What makes a nanobody fit the helix-and-loop face of a phage glutaredoxin?

The surface to cover here is a mixed one: a helix with glutamates along it, a polar loop just before that helix with a tryptophan in it, and a patch of strand residues that includes a valine, an arginine and a phenylalanine. It belongs to GrxC, a glutaredoxin-family protein from an uncultured Caudovirales phage. Glutaredoxins are small redox enzymes that act on disulfide bonds. The binder is a nanobody, a single antibody domain that reaches its target mostly through three loops, CDR1 to CDR3.

Everything below, structures and outcomes alike, is computed; nothing has been measured in a lab.

Target: MKAVVWSKNQCPFCDQAKNLLKLKGIEYEERNVSTNWTKEQLMEAVPTARTVPQIFIDDKLIGGFQELKKYFEKV
Starting nanobody: EVQLQASGGGLVQAGGSLRLSCAASRSLSNVRFSGWYRQAPGKQRELVASINSKGILKYPDSVKGRFAISRDNAENTVYLQMNSLKPEDTAVYYCNTLASRVLAFWGQGTQVTVSS

Modelled complex:
């Protein structure tokens, strides 16, 4: 199981999303739009995104941090 | 699985030109984004040219009018033409392709050194 996390600097929800993935033992790639990635790439990947984080698990868009929490609450 | 091969760097005098190439190891359909980035020692990696799926080109002011990105789909290659090079352009240049919503590839860096 692999995840992709779109993030930025100074983003508490981004930090919480990464921590939750670590807690669940899910390997993830961080794509930080404040450093080595851009907002333009994020918009190409997730045209509907208004905020970060944006998380994919196994190539499926989960959404932001609240959606990630709900994802792990399901069986 | 897909590899990006960046090449074309080297040593050039200020005012000179270089053309960088980023070749994909296989054909990629529906590419959403291709871009060139650079990173000088001690600096953050910055975007210097991009082309999106609609063919829209973007450049930061620091290189606008001097750099041009282009894409050759038949060769699975993205190019960066760099003209009027300055010592400030010295960096390792990296290419990136966003092949799908999740699938992204980075090329290995190619060094560009601009001497006065």
């Amino acid at each position: 199981m692999k995840a992709v996390v779109w993030s930025k600097n100074q983003c508490p929800f981004c930090d919480q999303a990464k921590n939750l993935l670590k807690l669940k033992g899910i390997e993830y790639e961080e794509r930080n739009v404040s450093t080595n990635w851009t907002k333009e790439q994020l918009m190409e990947a997730v045209p509907t995104a208004r905020t970060v984080p944006q998380i994919f698990i196994d190539d499926k868009l989960i959404g932001g941090f609240q959606e990630l929490k709900k994802y792990f609450e399901k069986v | 699985e897909v590899q990006l091969q960046a090449s074309g760097g080297g040593l050039v005098q200020a005012g000179g030109s270089l053309r960088l190439s980023c070749a994909a190891s296989r054909s990629l359909s529906n590419v959403r984004f291709s871009g060139w980035y650079r990173q000088a020692p001690g600096k953050q990696r910055e975007l210097v040219a991009s082309i999106n799926s609609k063919g829209i080109l973007k450049y930061p002011d620091s290189v606008k009018g001097r750099f041009a990105i282009s894409r050759d789909n038949a060769e699975n290659t993205v190019y960066l033409q760099m003209n009027s090079l300055k010592p400030e352009d010295t960096a390792v240049y990296y290419c990136n392709t966003l092949a799908s919503r999740v699938l992204a590839f980075w090329g290995q860096g190619t060094q560009v050194t601009v001497s006065s």

Residues are numbered sequentially along each chain. On the target, E40, Q41, E44 and A45 sit on the helix, S34 to T38 in the loop before it, V4, R31 and F56 in strands, and D59 in another loop. The model can't settle on a way to dock the starting nanobody, so it offers no contacts to reason from. Each variant is compared with the working design, meaning the best one so far.

The first variant is F33V+N52R, one substitution in CDR1 and one in CDR2. It ranks far better than the start and becomes the working design. The model now gives a clear docked arrangement, with binder V33 packing against target E44 and binder R52 forming a salt bridge with the same glutamate. The arginine's positive charge plausibly suits that acidic residue, but the two substitutions arrive together, so neither can be credited alone.

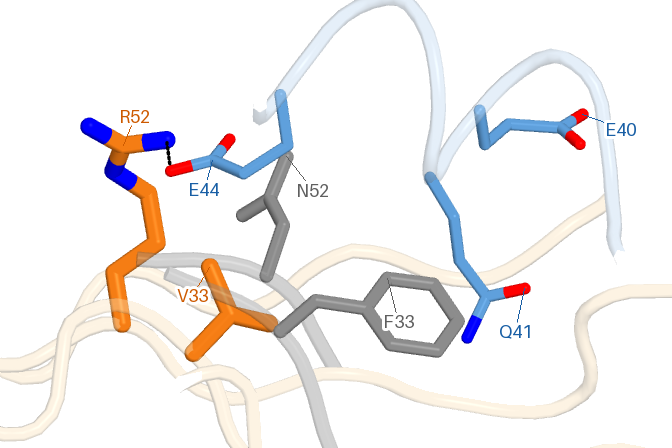
Close-up of F33V+N52R, with the old side chains in gray, the new ones in orange and target residues E40, Q41 and E44 in blue. In every panel, a dashed line is a polar contact in that particular model; the description keeps to bonds found in a majority of the models.

Next is R52I, a single substitution in CDR2. It ranks far worse, and R52 stays. In the working design, R52 holds a salt bridge to target E44. Isoleucine has no charge to offer, which probably explains part of the drop. With it in place, the model loses its grip on how the two proteins dock, so no replacement contact can be described.

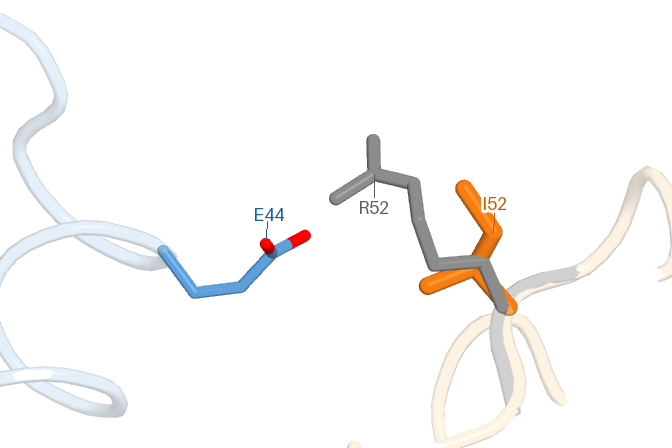
Close-up of R52I, laid onto the earlier design's pose, with target residue E44.

R32K+L98Y changes CDR1 and CDR3 at once. Its predicted affinity decreases sharply, so the working design is unchanged. Beforehand, the R32 side chain hydrogen-bonds to the backbone of target E44, while L98 packs against E44 as well. Afterwards the docking is too uncertain to read. Lysine keeps arginine's positive charge, so charge alone doesn't seem to be enough at position 32, though the tyrosine may be the real culprit.

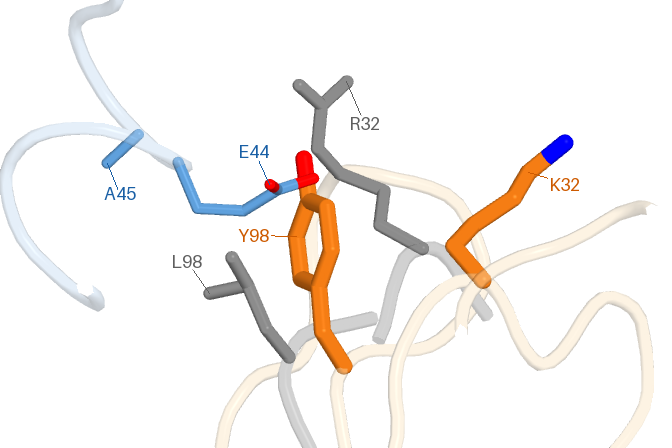
Close-up of R32K+L98Y, laid onto the earlier design's pose, with target residues E44 and A45.

L98R tests the CDR3 position by itself. The predicted effect is strongly negative, and L98 is kept. One might hope that an arginine would pair with target E44, which the leucine packs against. Instead, the model finds no dependable arrangement. A likely reason is that a long, charged side chain can't replace the compact, nonpolar contact leucine makes here.

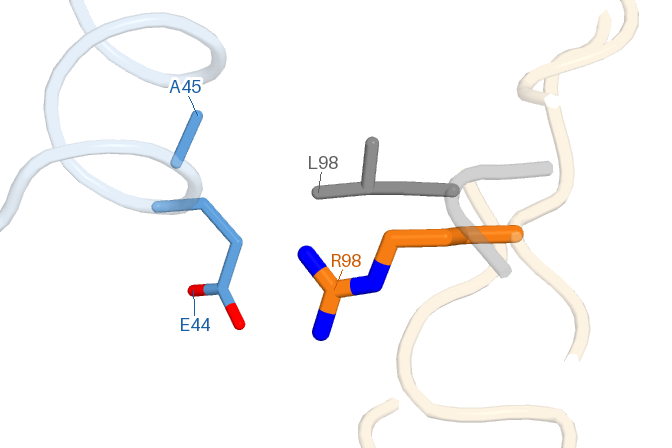
Close-up of L98R, laid onto the earlier design's pose, with target residues E44 and A45.

R32N+L98F+V102A alters CDR1 once and CDR3 twice. This variant ranks far worse and is dropped. Three sets of contacts are at stake: R32's hydrogen bond to the E44 backbone, L98's packing on E44, and V102, which packs on target F56 and D59 while its own backbone hydrogen-bonds to target R31. None can be traced afterwards. Asparagine is shorter than arginine and alanine smaller than valine, so lost reach and lost packing are both plausible, but the blame can't be divided.

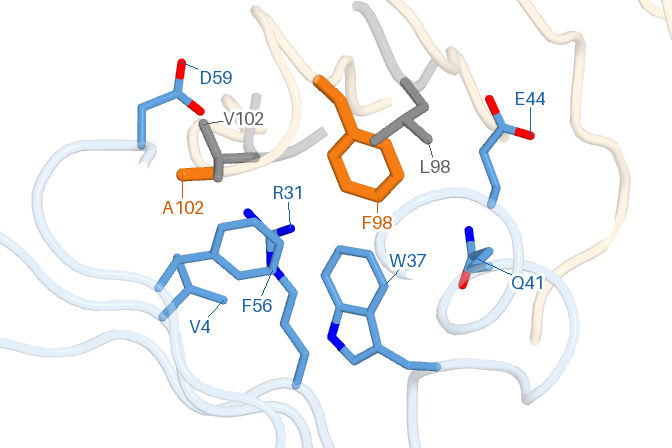
Close-up of V102A and L98F, with target residues V4, R31, W37, Q41, E44, F56 and D59.

R32L+V33I+N96T is another triple, with two substitutions in CDR1 and one in CDR3. Predicted affinity decreases by a large margin, and the working design stands. Before the change, R32 bonds to the E44 backbone, V33 packs on E44, and N96 hydrogen-bonds to target Q41. The model can't place the variant reliably. Leucine at 32 has no polar group with which to keep that hydrogen bond, which may matter most, though nothing here isolates it.

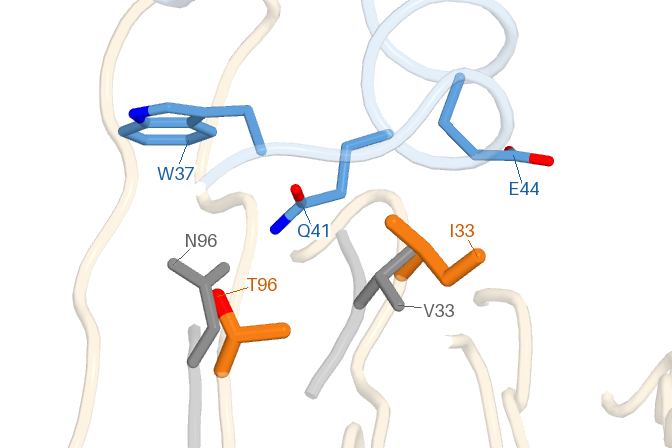
Close-up of N96T and V33I, with target residues W37, Q41 and E44.

V31I+R52N+R101A touches all three loops, and at position 52 it restores the starting asparagine. It ranks better, and all three substitutions are carried forward. N52 makes no steady contact, but K58, also in CDR2, now forms the salt bridge with target E44, so a positive charge still meets that glutamate. A101 packs on target F56, as R101 did, and L98 adds packing on A45. Framework residue Q44 gives up its contact with target S34. Position 31 touches nothing before or after. The handover from R52 to K58 probably softens the loss of the arginine, but the gain belongs to the trio.

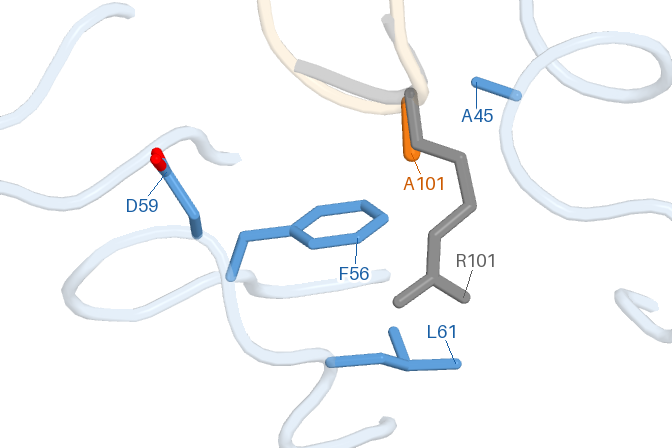
Close-up of R101A, with target residues A45, F56, D59 and L61.

A101M puts a larger nonpolar side chain at that same CDR3 position. It ranks worse, so A101 remains. The listed contact is the same either way: alanine and methionine both pack on target F56. The contacts therefore don't explain the result. Methionine's extra bulk may be unwelcome, but that is only a guess.

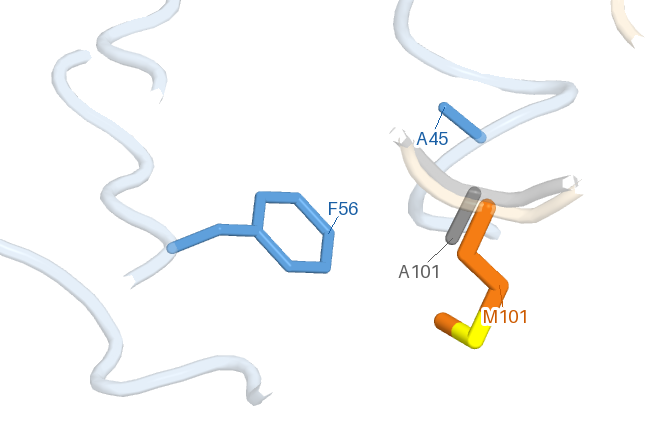
Close-up of A101M, with target residues A45 and F56.

V33I+L98I makes two conservative-looking swaps, one in CDR1 and one in CDR3. The predicted effect is strongly negative, and both original residues stay. V33 had been packing on target E44, and L98 on E44 and A45. Isoleucine is just as nonpolar as either, so greasiness isn't what is missing; side-chain shape is a reasonable suspect. Which of the two does the damage is unknown, as the docking becomes unreadable.

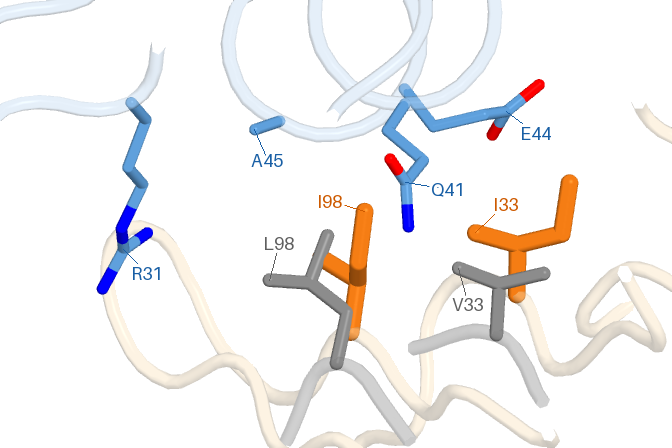
Close-up of V33I+L98I, with target residues R31, Q41, E44 and A45.

L98E returns to the CDR3 leucine, now with an acidic side chain. This variant ranks far worse and is not kept. Here the model still shows an interface, which makes it instructive. L98's packing on target E44 and A45 gives way to faint contact between E98 and target R31, W37 and Q41. New hydrogen bonds do appear, from binder Y37 to Q41, from S100 to D59 and from the A101 backbone to R31. Against that, R32 loses its bond to the E44 backbone, V33 loses its packing on E44, and the backbone pairing of binder R45 with target T35 disappears. Placing a negative charge near the negative E44 likely pushes the loop away.

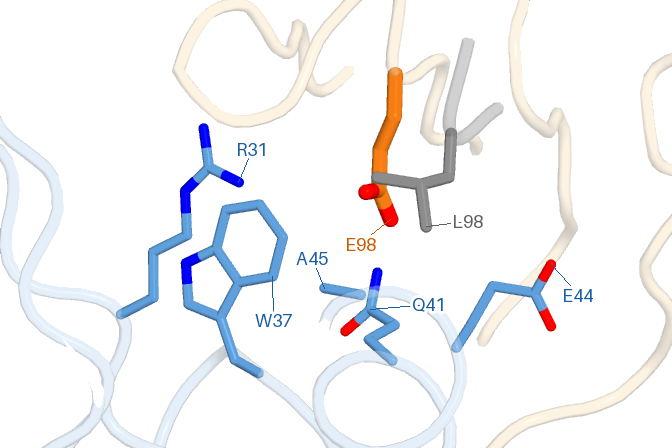
Close-up of L98E, with target residues R31, W37, Q41, E44 and A45.

A101V is a smaller enlargement of the CDR3 alanine than methionine was. Its predicted affinity decreases, and A101 is retained. Valine still packs on target F56, but L98 no longer packs on A45. As with methionine, the side chain is bigger than alanine, so limited room at this spot is a fair inference.

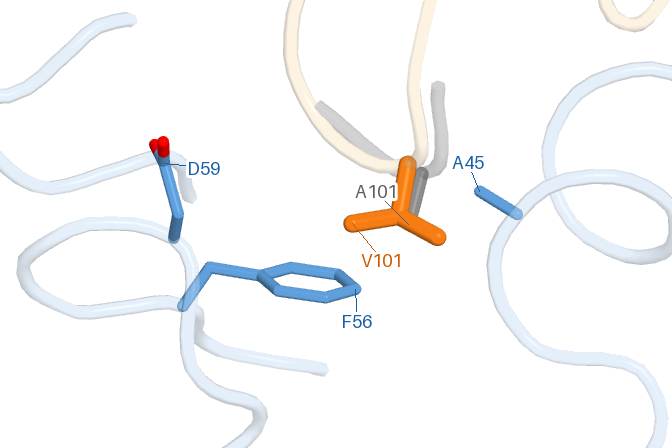
Close-up of A101V, with target residues A45, F56 and D59.

S100G removes a side chain from CDR3. It ranks better and becomes the working design. Neither serine nor glycine steadily touches the target; what changes is their neighbors. L98 moves its packing from E44 and A45 to Q41, A101 moves from F56 to D59, and V102 adds target V4 to its contacts. Glycine is the most flexible residue, so it may let the loop settle differently, although the contact list alone can't prove that.

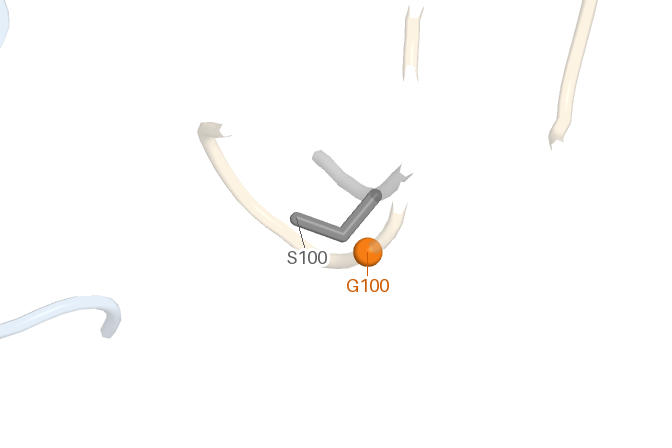
Close-up of S100G, where no target residue is close enough to be drawn.

R32K+L98N+V102I combines one CDR1 substitution with two in CDR3. It ranks far worse, leaving the working design as it was. At stake are R32's bond to the E44 backbone, L98's packing on Q41, and V102's packing on target V4, F56 and D59 along with its backbone bond to R31. The model gives no trustworthy placement for the variant. Asparagine is polar where leucine was nonpolar, which could hurt, but three substitutions at once leave the cause open.

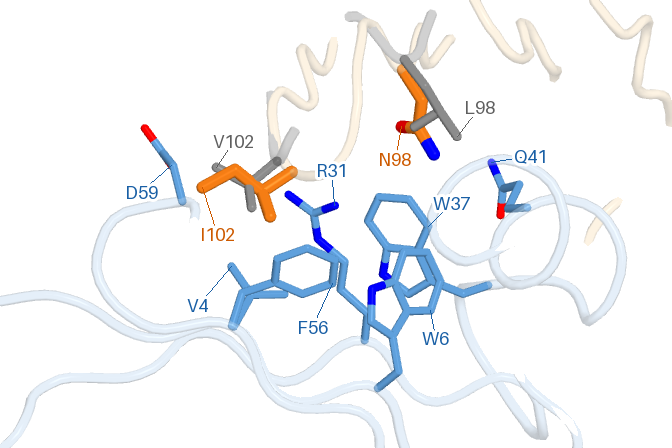
Close-up of V102I and L98N, with target residues V4, W6, R31, W37, Q41, F56 and D59.

N96Y swaps a small polar CDR3 residue for a large aromatic one. The variant ranks worse, and N96 stays. The asparagine's hydrogen bond to target Q41 is replaced by tyrosine packing on W37 and Q41. Around it, L98 goes back to E44 and A45, A101 goes back to F56, and the backbone pairing between binder R45 and target T35 is lost. Tyrosine does find an aromatic partner in W37, but its size probably disturbs the surrounding fit.

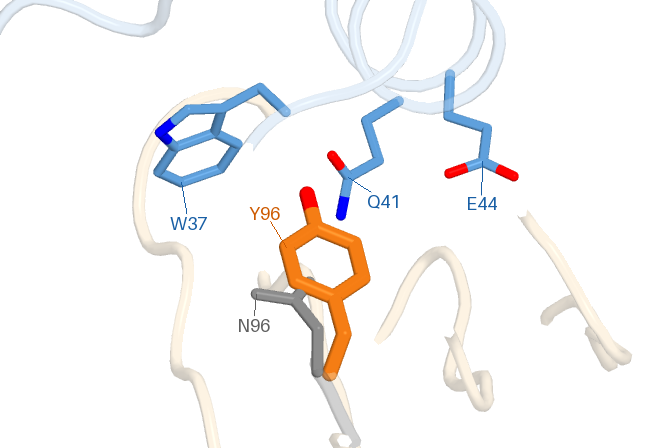
Close-up of N96Y, with target residues W37, Q41 and E44.

V33P+L98G changes CDR1 and CDR3 together. Predicted affinity decreases sharply, so neither is adopted. V33 had packed on target E44 and L98 on Q41. Glycine has no side chain to pack with, and proline is rigid, so either could plausibly cause the failure. The model no longer docks the pair with any certainty.

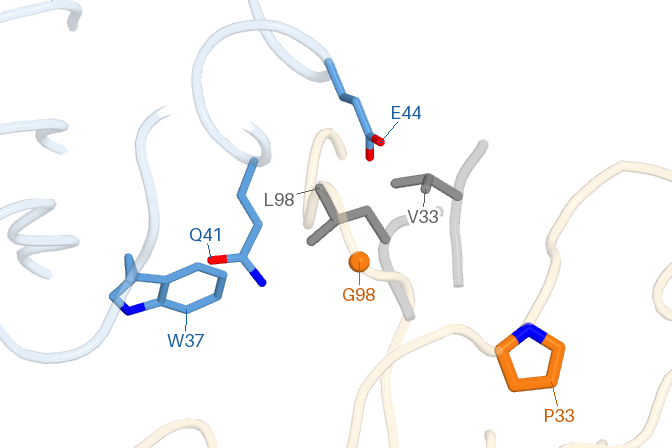
Close-up of V33P+L98G, with target residues W37, Q41 and E44.

N96L tries a nonpolar side chain of roughly asparagine's size. Its predicted effect is strongly negative, and N96 is kept again. Leucine can't form the hydrogen bond that asparagine makes to target Q41, which is the likeliest reason. This time no contact takes its place with any confidence.

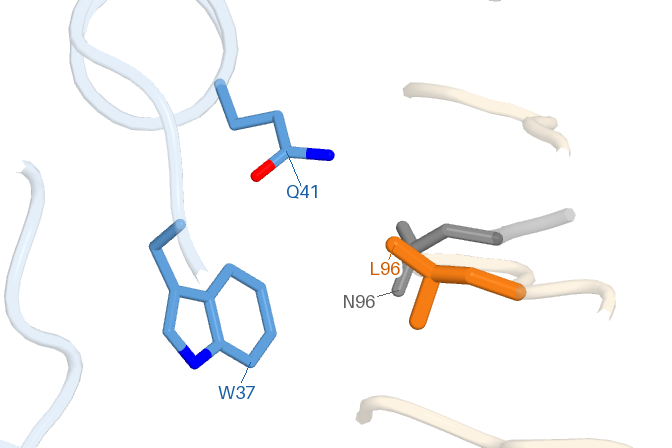
Close-up of N96L, with target residues W37 and Q41.

L28I is a subtle change in CDR1, between two nonpolar residues of equal size. It ranks better and is carried forward. Neither residue steadily touches the target, and no other contact is seen to shift. The contacts simply don't explain this gain.

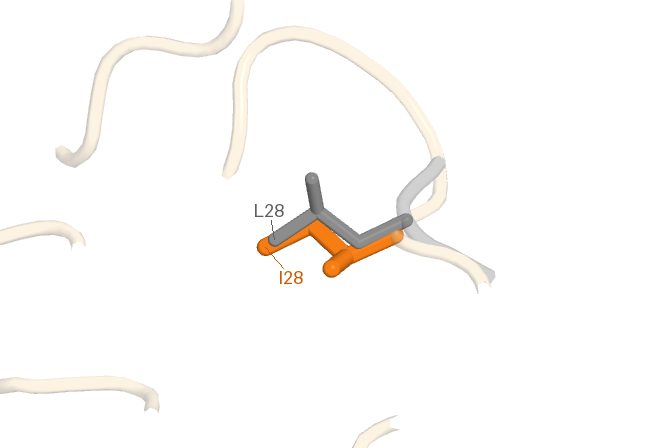
Close-up of L28I, where no target residue is close enough to be drawn.

V102K places a long, positively charged side chain in CDR3. It ranks far worse, and V102 stays. Valine packs on target V4, F56 and D59, and its backbone hydrogen-bonds to R31. Lysine brings a charge to a spot where valine met the nonpolar V4 and F56, which probably costs more than any attraction to D59 returns. The docking can no longer be read.

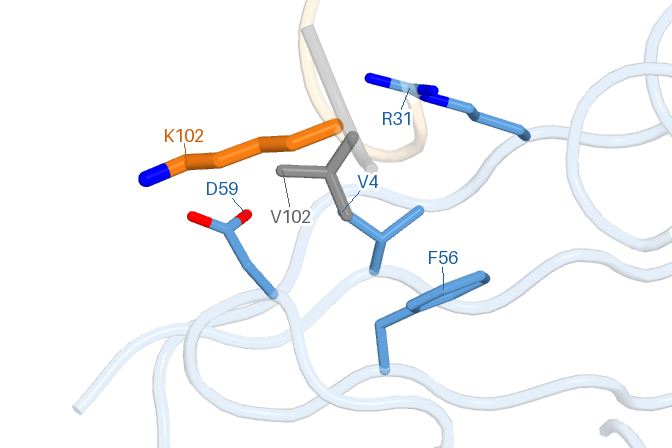
Close-up of V102K, with target residues V4, R31, F56 and D59.

The best design overall is therefore the one carrying L28I, V31I, F33V, S100G and R101A relative to the start, with N52 back to its original identity. It ranks far better than the starting nanobody, and the model docks it with confidence.

Best design: EVQLQASGGGLVQAGGSLRLSCAASRSISNIRVSGWYRQAPGKQRELVASINSKGILKYPDSVKGRFAISRDNAENTVYLQMNSLKPEDTAVYYCNTLAGAVLAFWGQGTQVTVSS

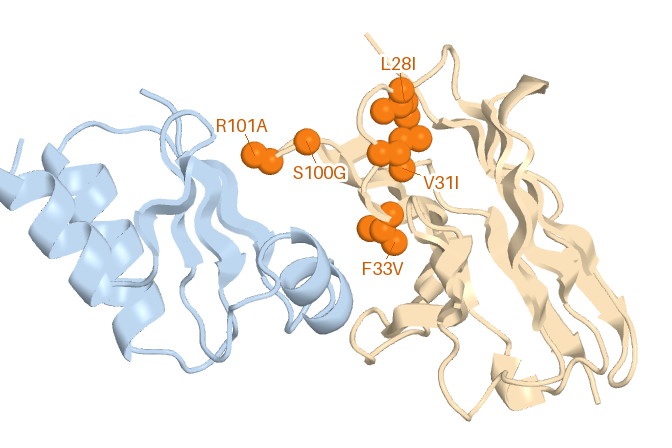
The whole complex, with the target in pale blue, the binder in pale orange and the side chains that differ from the start as orange spheres.

So what does this target want from a binder? The predictions favor a CDR3 that meets the surface with a few modest, well-matched side chains. Position 98 wants leucine: arginine and glutamate each fail there alone, and every other replacement fails in company. Position 96 wants asparagine, whose polar side chain reaches target Q41; leucine loses that bond, and tyrosine's new packing on W37 doesn't make up for it. Position 102 wants a nonpolar side chain against V4 and F56, and valine is the safest choice, since lysine fails alone while alanine and isoleucine fail only in combinations. Position 101 favors small alanine over valine or methionine, and glycine is preferred at 100.

Around the helix, the predictions favor a positive charge facing target E44. K58 supplies it in the best design; R52 did so earlier, and losing R52 was harmful on its own but tolerated once K58 took over alongside other changes. R32 is best left alone, because lysine, asparagine and leucine all appear only in failing combinations, and V33 deserves the same caution. The framework helps too, with Y37 on T38 and Q41, R45 pairing with T35, and W106 on W37 and Q41.

What to avoid is charge at 98 or 102, extra bulk at 101, and the loss of the polar group at 96. Positions 28 and 100 are a reminder that residues not touching the target can still shift the prediction, even when the contacts can't say why.